Side-chain swaps in a minibinder for a DUF86 domain-containing protein

The target was a DUF86 domain-containing protein from Cytophagales.

Target sequence: MYNTKNLSYICTMLECIEKIFIYSSNFDNVEDFIWANDQQNYNASWGLLLAIGEESKRLDIALKNEYPQIPWRNIAGMRNFLAHDYRGIDYDLVYEVINNNLPNLKEVLIEMVSKVDYDQSLLRDALDSPYYRHIQYLRNKLHD

Starting binder sequence: MKLSPAQEAAAGWLLLAAGFKPNYDEKYDPDDDLKKILTDENLEYLDKVYKKDKPKTREEYIELFKEYYRERFRKRRR

Nothing here rests on binding measurements; all structures and outcomes were computed.

With p.Ala9Pro, p.Tyr24Phe, p.Glu41Val and p.Tyr45Ile in the binder, interaction with the target was predicted to be strongly disfavoured. No reliable complex emerged. In the starting design, binder Tyr24 had hydrogen-bonded to target Asp92, Glu41 had formed a salt bridge with target Arg73, and Tyr45 had hydrogen-bonded to the backbone of target Pro68 and Gln69. Their replacements lacked the necessary polar groups. Proline could also have distorted the binder's first helix, where the backbone of Ala9 bonded to target Asn101.

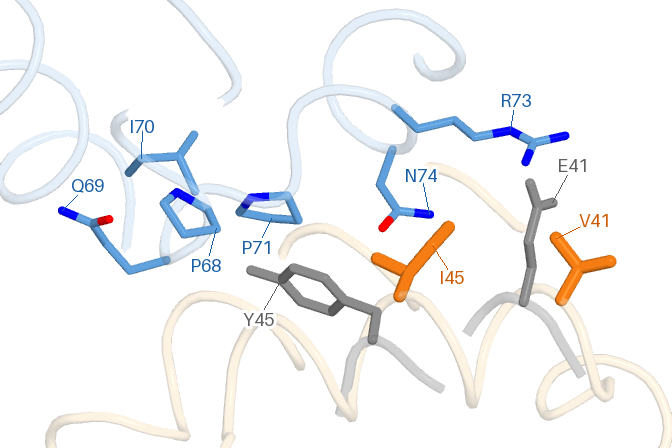
The p.Tyr45Ile and p.Glu41Val swaps near target Pro68, Gln69 and Arg73, with old side chains in gray, new ones in orange and target residues in blue. The close-ups each come from a single predicted structure, whose polar contacts are dashed; the text follows the consensus of the predictions, so the two can differ.

Following p.Pro5Glu, p.Glu8Lys and p.Leu14Ile, the modelled complex showed improved binding, and all three swaps were carried forward. The contacts did not explain the gain. Binder position 5 made no lasting contact either way, position 8 still grazed target Asn101, and Ile14 only brushed target Asn74, whereas leucine had rested against both Pro71 and Asn74. Removing a proline may have steadied the first helix.

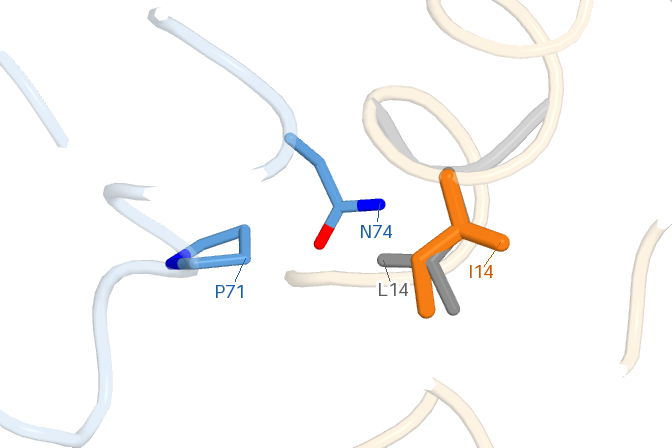
The p.Leu14Ile swap beside target Pro71 and Asn74.

The next variant combined p.Leu15Phe, p.Ala17Glu, p.Tyr45Ile and p.Arg72Phe, which together greatly worsened predicted binding relative to the best design so far. Binder Phe15 kept leucine's contact with target Leu93, while Glu17 gained a salt bridge to target Arg73 but gave up alanine's contact with Met78. Binder Ile45 lost tyrosine's hydrogen bonds to the target backbone, and Phe72 lay against target Glu96 without arginine's salt bridge. New contacts, including a salt bridge from binder Lys21 to target Asp85, apparently could not offset the losses.

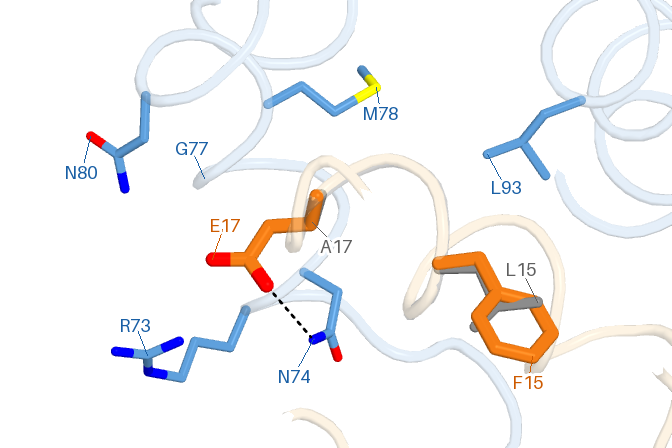
The p.Ala17Glu and p.Leu15Phe swaps with target Arg73, Asn74, Met78 and Leu93.

The variant carrying p.Gly12Leu, p.Ile14Asn, p.Phe20Ser and p.Arg72Leu was predicted to be far less able to bind. It could not be placed reliably on the target. Binder Gly12 had sat just off target Leu93, Val97 and Asn101, where a side chain might crowd the interface. The swaps at binder positions 14 and 20 made lightly contacting hydrophobic residues polar, and leucine at 72 could not pair with the charge of target Glu96.

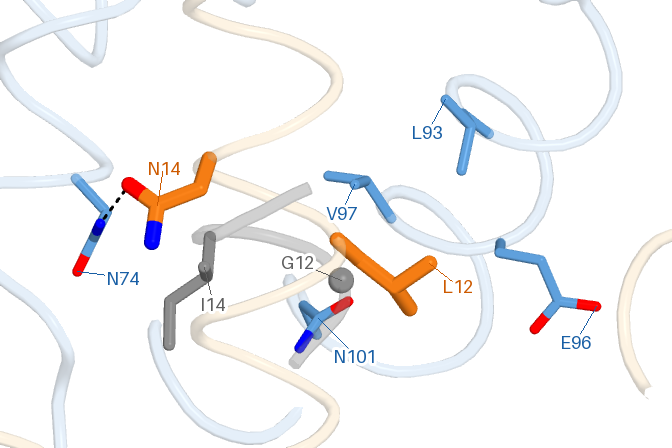
The p.Gly12Leu and p.Ile14Asn swaps with target Asn74, Leu93, Val97 and Asn101.

Under p.Ala17Val, p.Pro22Lys, p.Val49Tyr and p.Arg76Tyr, the computed interaction was heavily disfavoured. The binder's position became uncertain. Its Ala17 had fitted against target Asn74 and Met78, and branched valine is both bulkier and less suited to a helix. The other swaps removed a rigid loop residue beside target Asp90, enlarged the side chain next to target Gln69 and took away the charge that had paired binder Arg76 with target Glu96. Any of these could have contributed.

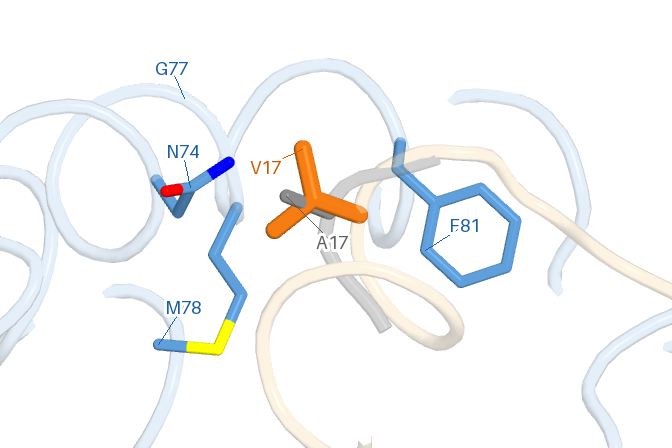
The p.Ala17Val swap near target Asn74, Gly77, Met78 and Phe81.

After p.Gly12Tyr, p.Leu16Pro, p.Lys21Ser and p.Pro22Leu, predicted binding was severely impaired. No dependable arrangement of the two proteins was found. Binder Leu16 had nestled against target Leu93 and Val97, so proline there threatened both a hydrophobic contact and the helix presenting it. Tyrosine at binder position 12 put a large ring where there had been no side chain, while the swaps at 21 and 22 altered the loop next to target Gly88 and Asp90.

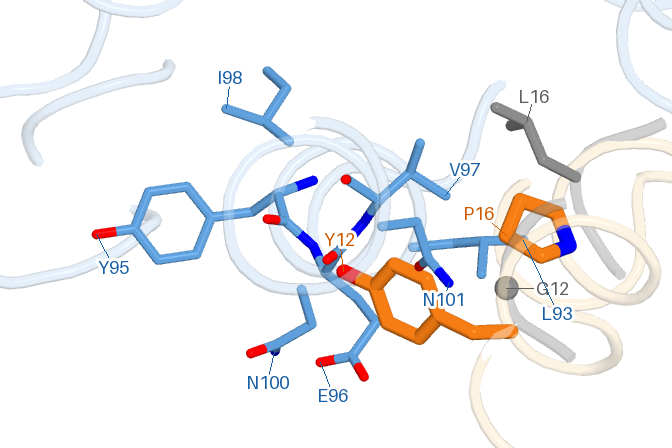
The p.Leu16Pro and p.Gly12Tyr swaps near target Leu93, Val97 and Asn101, with the variant laid onto the earlier design's pose.

Another variant brought together p.Ala10Val, p.Ile14Thr and p.Pro22Asn, which made the expected binding much worse. The model did not settle on a trustworthy complex. Binder Ala10 had lain against target Pro71, possibly with little room for valine, and threonine made position 14 smaller and more polar beside target Asn74. Asparagine may have loosened the binder loop in which Pro22 had met target Asp90.

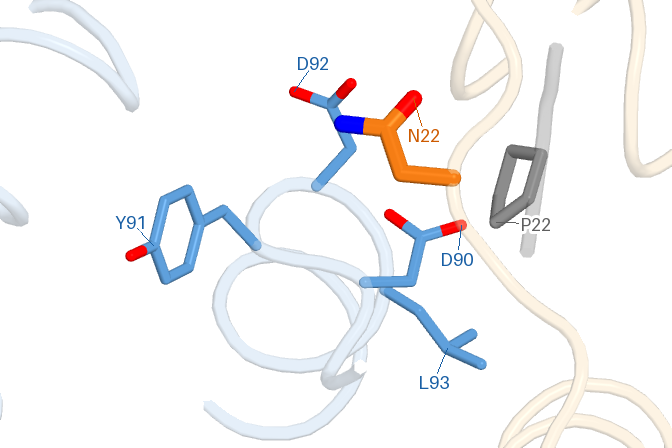
The p.Pro22Asn swap near target Asp90, Tyr91, Asp92 and Leu93.

The p.Val49Ile variant was predicted to leave the binder better able to bind, and it became the best design so far. Valine, in the binder's third helix, had rested on target Gln69, whereas isoleucine made only glancing contact with Pro68. The gain belonged to this swap alone, but the contacts offered no clear reason for it. A slightly longer hydrophobic side chain may have fitted better at this edge of the interface.

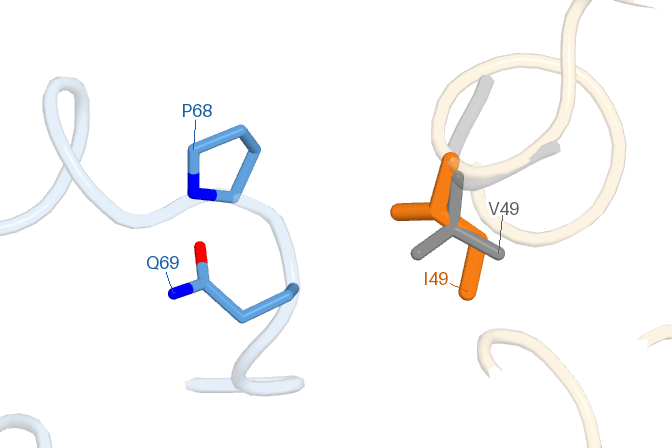
The p.Val49Ile swap beside target Pro68 and Gln69.

With p.Ala9Gly, p.Asp31Thr and p.Tyr45Met, interaction was computed to be strongly disfavoured. Binder Gly9 preserved the backbone hydrogen bond to target Asn101, and position 31 had no lasting target contact before or after. Binder Met45 still lay against target Pro71 but, lacking a hydroxyl, lost the hydrogen bonds to the backbone of target Pro68, Gln69 and Ile70. That loss was the likeliest cause, although binder Lys21 also slipped away from target Asp90.

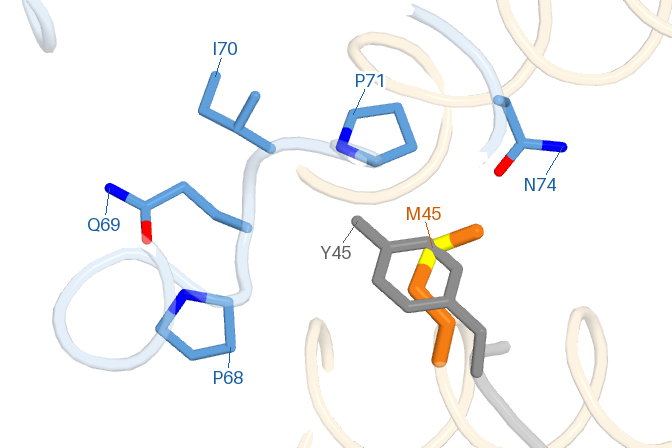
The p.Tyr45Met swap beside the target stretch from Pro68 to Pro71.

Following p.Gly12Ala, p.Asn42Glu, p.Ile49Glu and p.Leu64Glu, modelled binding fell sharply. The binder had no well-defined place on the target. The swaps replaced the amide through which binder Asn42 had hydrogen-bonded to target Asn74, put a charge near target Pro68 and added a methyl group at the close approach of binder position 12. Binder Leu64 had made no steady target contact, but exchanging it for glutamate might have weakened the binder's own fold.

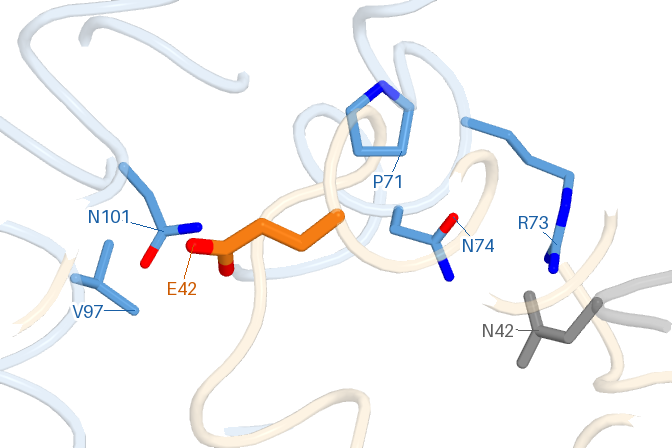
The p.Asn42Glu swap near target Pro71, Arg73 and Asn74, with the variant laid onto the earlier design's pose.

Next came p.Glu26Asp, which left predicted binding about the same. Neither side chain in this binder loop made lasting contact with the target, and the swap kept the negative charge while shortening its reach by one carbon. The best design so far remained as it was.

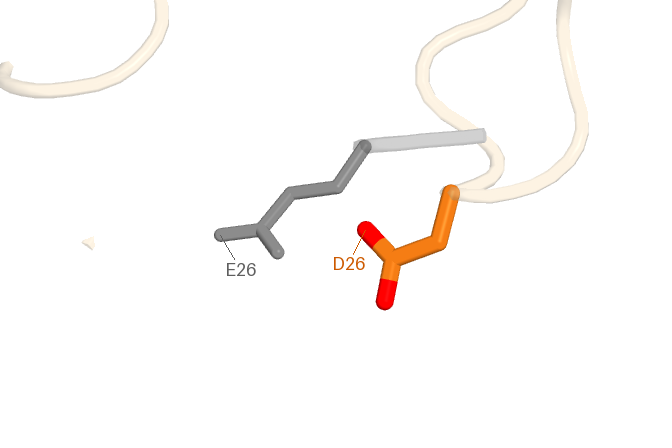
The p.Glu26Asp swap, with no target residue close enough to be drawn.

The variant with p.Ala10Gly, p.Leu16Gln, p.Thr39Val and p.Ile49Ala was expected to be much less able to bind. Its placement on the target was unreliable. Binder Leu16 had been lodged against target Met78, Leu93 and Val97, a hydrophobic patch that would offer a glutamine amide few hydrogen-bond partners. The swaps at binder positions 10 and 49 trimmed nonpolar surface near target Pro71 and Pro68, respectively, while Thr39 had made no steady contact.

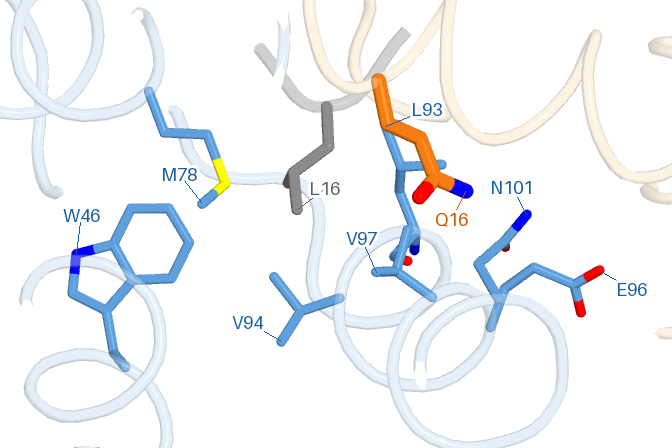
The p.Leu16Gln swap near target Met78, Leu93 and Val97, with the variant laid onto the earlier design's pose.

Under p.Ile14His, the predicted interaction was strongly disfavoured. This one swap was enough to leave the model without a credible complex, even though binder Ile14 had only skimmed target Asn74. So light a contact hardly explained the result. An aliphatic side chain here may have helped hold the first helix in place, a role for which the flat, polar histidine ring would be poorly suited.

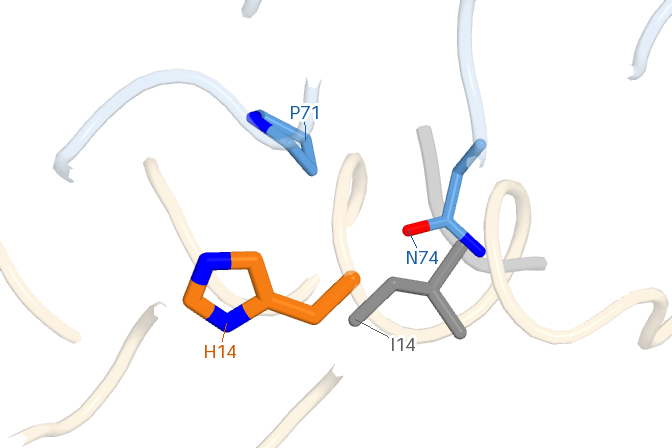
The p.Ile14His swap near target Pro71 and Asn74, with the variant laid onto the earlier design's pose.

After p.Ala9Gly, p.Gly12Asp, p.Gly19Phe and p.Arg72Phe, the complex showed greatly impaired binding in the prediction. Binder Gly9 kept its backbone bond, and Phe19 gained contacts with target Trp46, Arg79, Phe81 and Ile89. Binder Asp12 hydrogen-bonded to target Asn101 but brought a negative charge close to target Glu96, just as Phe72 gave up the salt bridge to that residue. Binder Trp13 and Leu15 also lost touch with target Leu105 and Leu93, respectively. Charge repulsion and disturbed packing may have outweighed the added contacts.

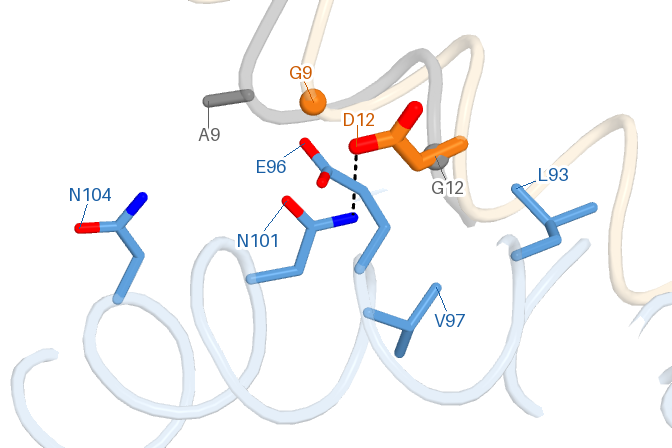
The p.Gly12Asp and p.Ala9Gly swaps with target Leu93, Glu96, Val97 and Asn101.

A further variant joined p.Ala9Gly, p.Glu26Asp, p.Ile37Val and p.Tyr50Asp, which together improved predicted binding and were all carried forward. Binder Gly9 retained the hydrogen bond to target Asn101, which required only backbone atoms on the binder's side. The other three positions had no steady target contact before or after, so the contacts left the gain unexplained. Since p.Glu26Asp had been neutral alone and the others were never tested singly, no one swap could be credited.

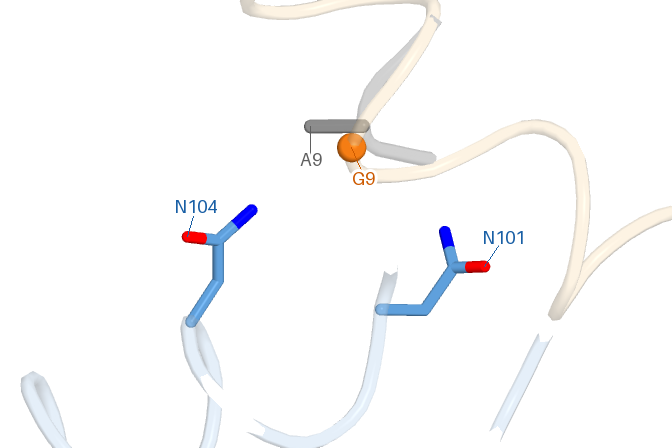
The p.Ala9Gly swap beside target Asn101 and Asn104.

The variant bearing p.Ile14Met, p.Leu15Ile, p.Leu16Lys and p.Arg72Phe was predicted to be far less able to bind than the best design so far. No convincing complex was obtained. Lysine placed a charge where binder Leu16 had met the hydrophobic side chains of target Met78, Leu93 and Val97, and phenylalanine again removed the charge facing target Glu96. The swaps at binder positions 14 and 15 kept hydrophobic character but changed shape beside target Asn74 and Leu93.

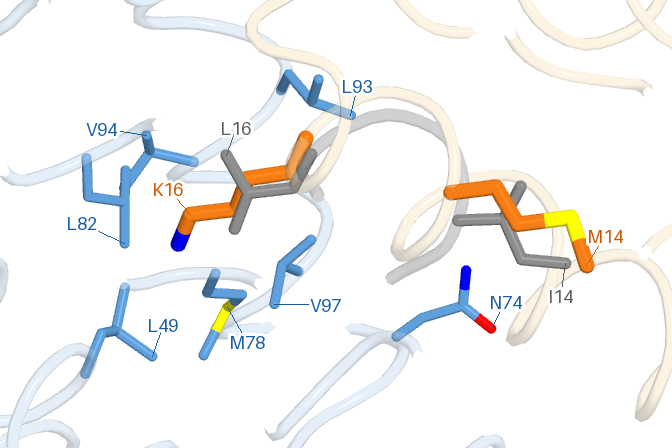
The p.Leu16Lys and p.Ile14Met swaps near target Asn74, Met78, Leu93 and Val97, with the variant laid onto the earlier design's pose.

With p.Ala18Gly, p.Tyr28Phe and p.Tyr45Met, the modelled interaction was heavily disfavoured. Binder positions 18 and 28 had no lasting target contact in either form. Binder Met45 again kept the contact with target Pro71 while losing the hydrogen bonds to the backbone of Pro68 and Gln69, and binder Glu41 lost its salt bridge to target Arg73. The tyrosine may therefore have anchored the third helix, although it was never swapped alone.

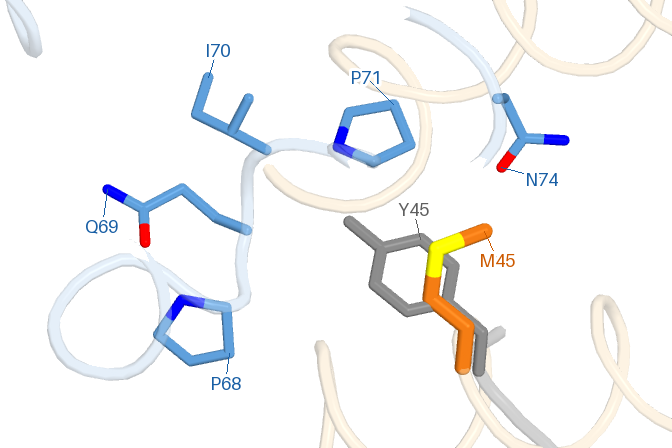
The p.Tyr45Met swap with target Pro68, Gln69, Ile70, Pro71 and Asn74.

The best design overall carried p.Pro5Glu, p.Glu8Lys, p.Ala9Gly, p.Leu14Ile, p.Glu26Asp, p.Ile37Val, p.Val49Ile and p.Tyr50Asp. It was predicted to bind far better than the starting design, with a confidently modelled interface.

Final binder sequence: MKLSEAQKGAAGWILLAAGFKPNYDDKYDPDDDLKKVLTDENLEYLDKIDKKDKPKTREEYIELFKEYYRERFRKRRR

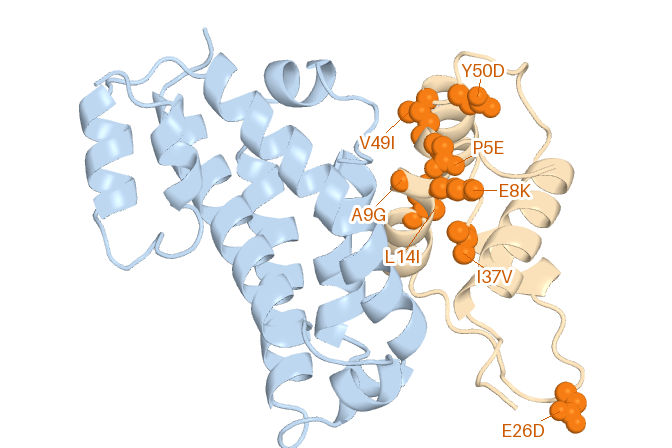
The whole final complex, with the target in pale blue, the binder in pale orange and side chains that differ from the start as orange spheres.

The predictions favoured a hydrophobic centre on the binder's first helix. Binder Trp13, which was never swapped, lay among target Leu49, Pro71, Ile75, Met78, Val97, Asn101, Leu102 and Leu105, while Leu15 and Leu16 covered target Leu93, with Leu16 also reaching Met78 and Val97. Small residues appeared to suit the close approaches: glycine or alanine at binder position 9, glycine at 12, and alanine at 10 and 17. Isoleucine was the favoured residue at 49, and isoleucine or leucine served at 14.

Around this centre, the predictions favoured matched polar partners. Binder Tyr45 bonded to the backbone of target Pro68 and Gln69, Glu41 paired with target Arg73, and Asn42 with target Asn74. Binder Lys21 and Tyr24 bonded to the backbone of target Arg87 and to Asp90, respectively. Binder Tyr68, Arg72, Arg76 and Arg77 served the acidic target residues Glu31, Asp92 and Glu96, with Phe73 resting alongside on target Leu93.

The models argued against histidine at binder position 14 and, less directly because those swaps came in groups, against any side chain at 12, polar residues or proline at 16, and loss of Pro22, Tyr45 or Arg72. The predicted gains came from changes at the margins of the interface or away from it that preserved the hydrophobic centre and its main polar anchors.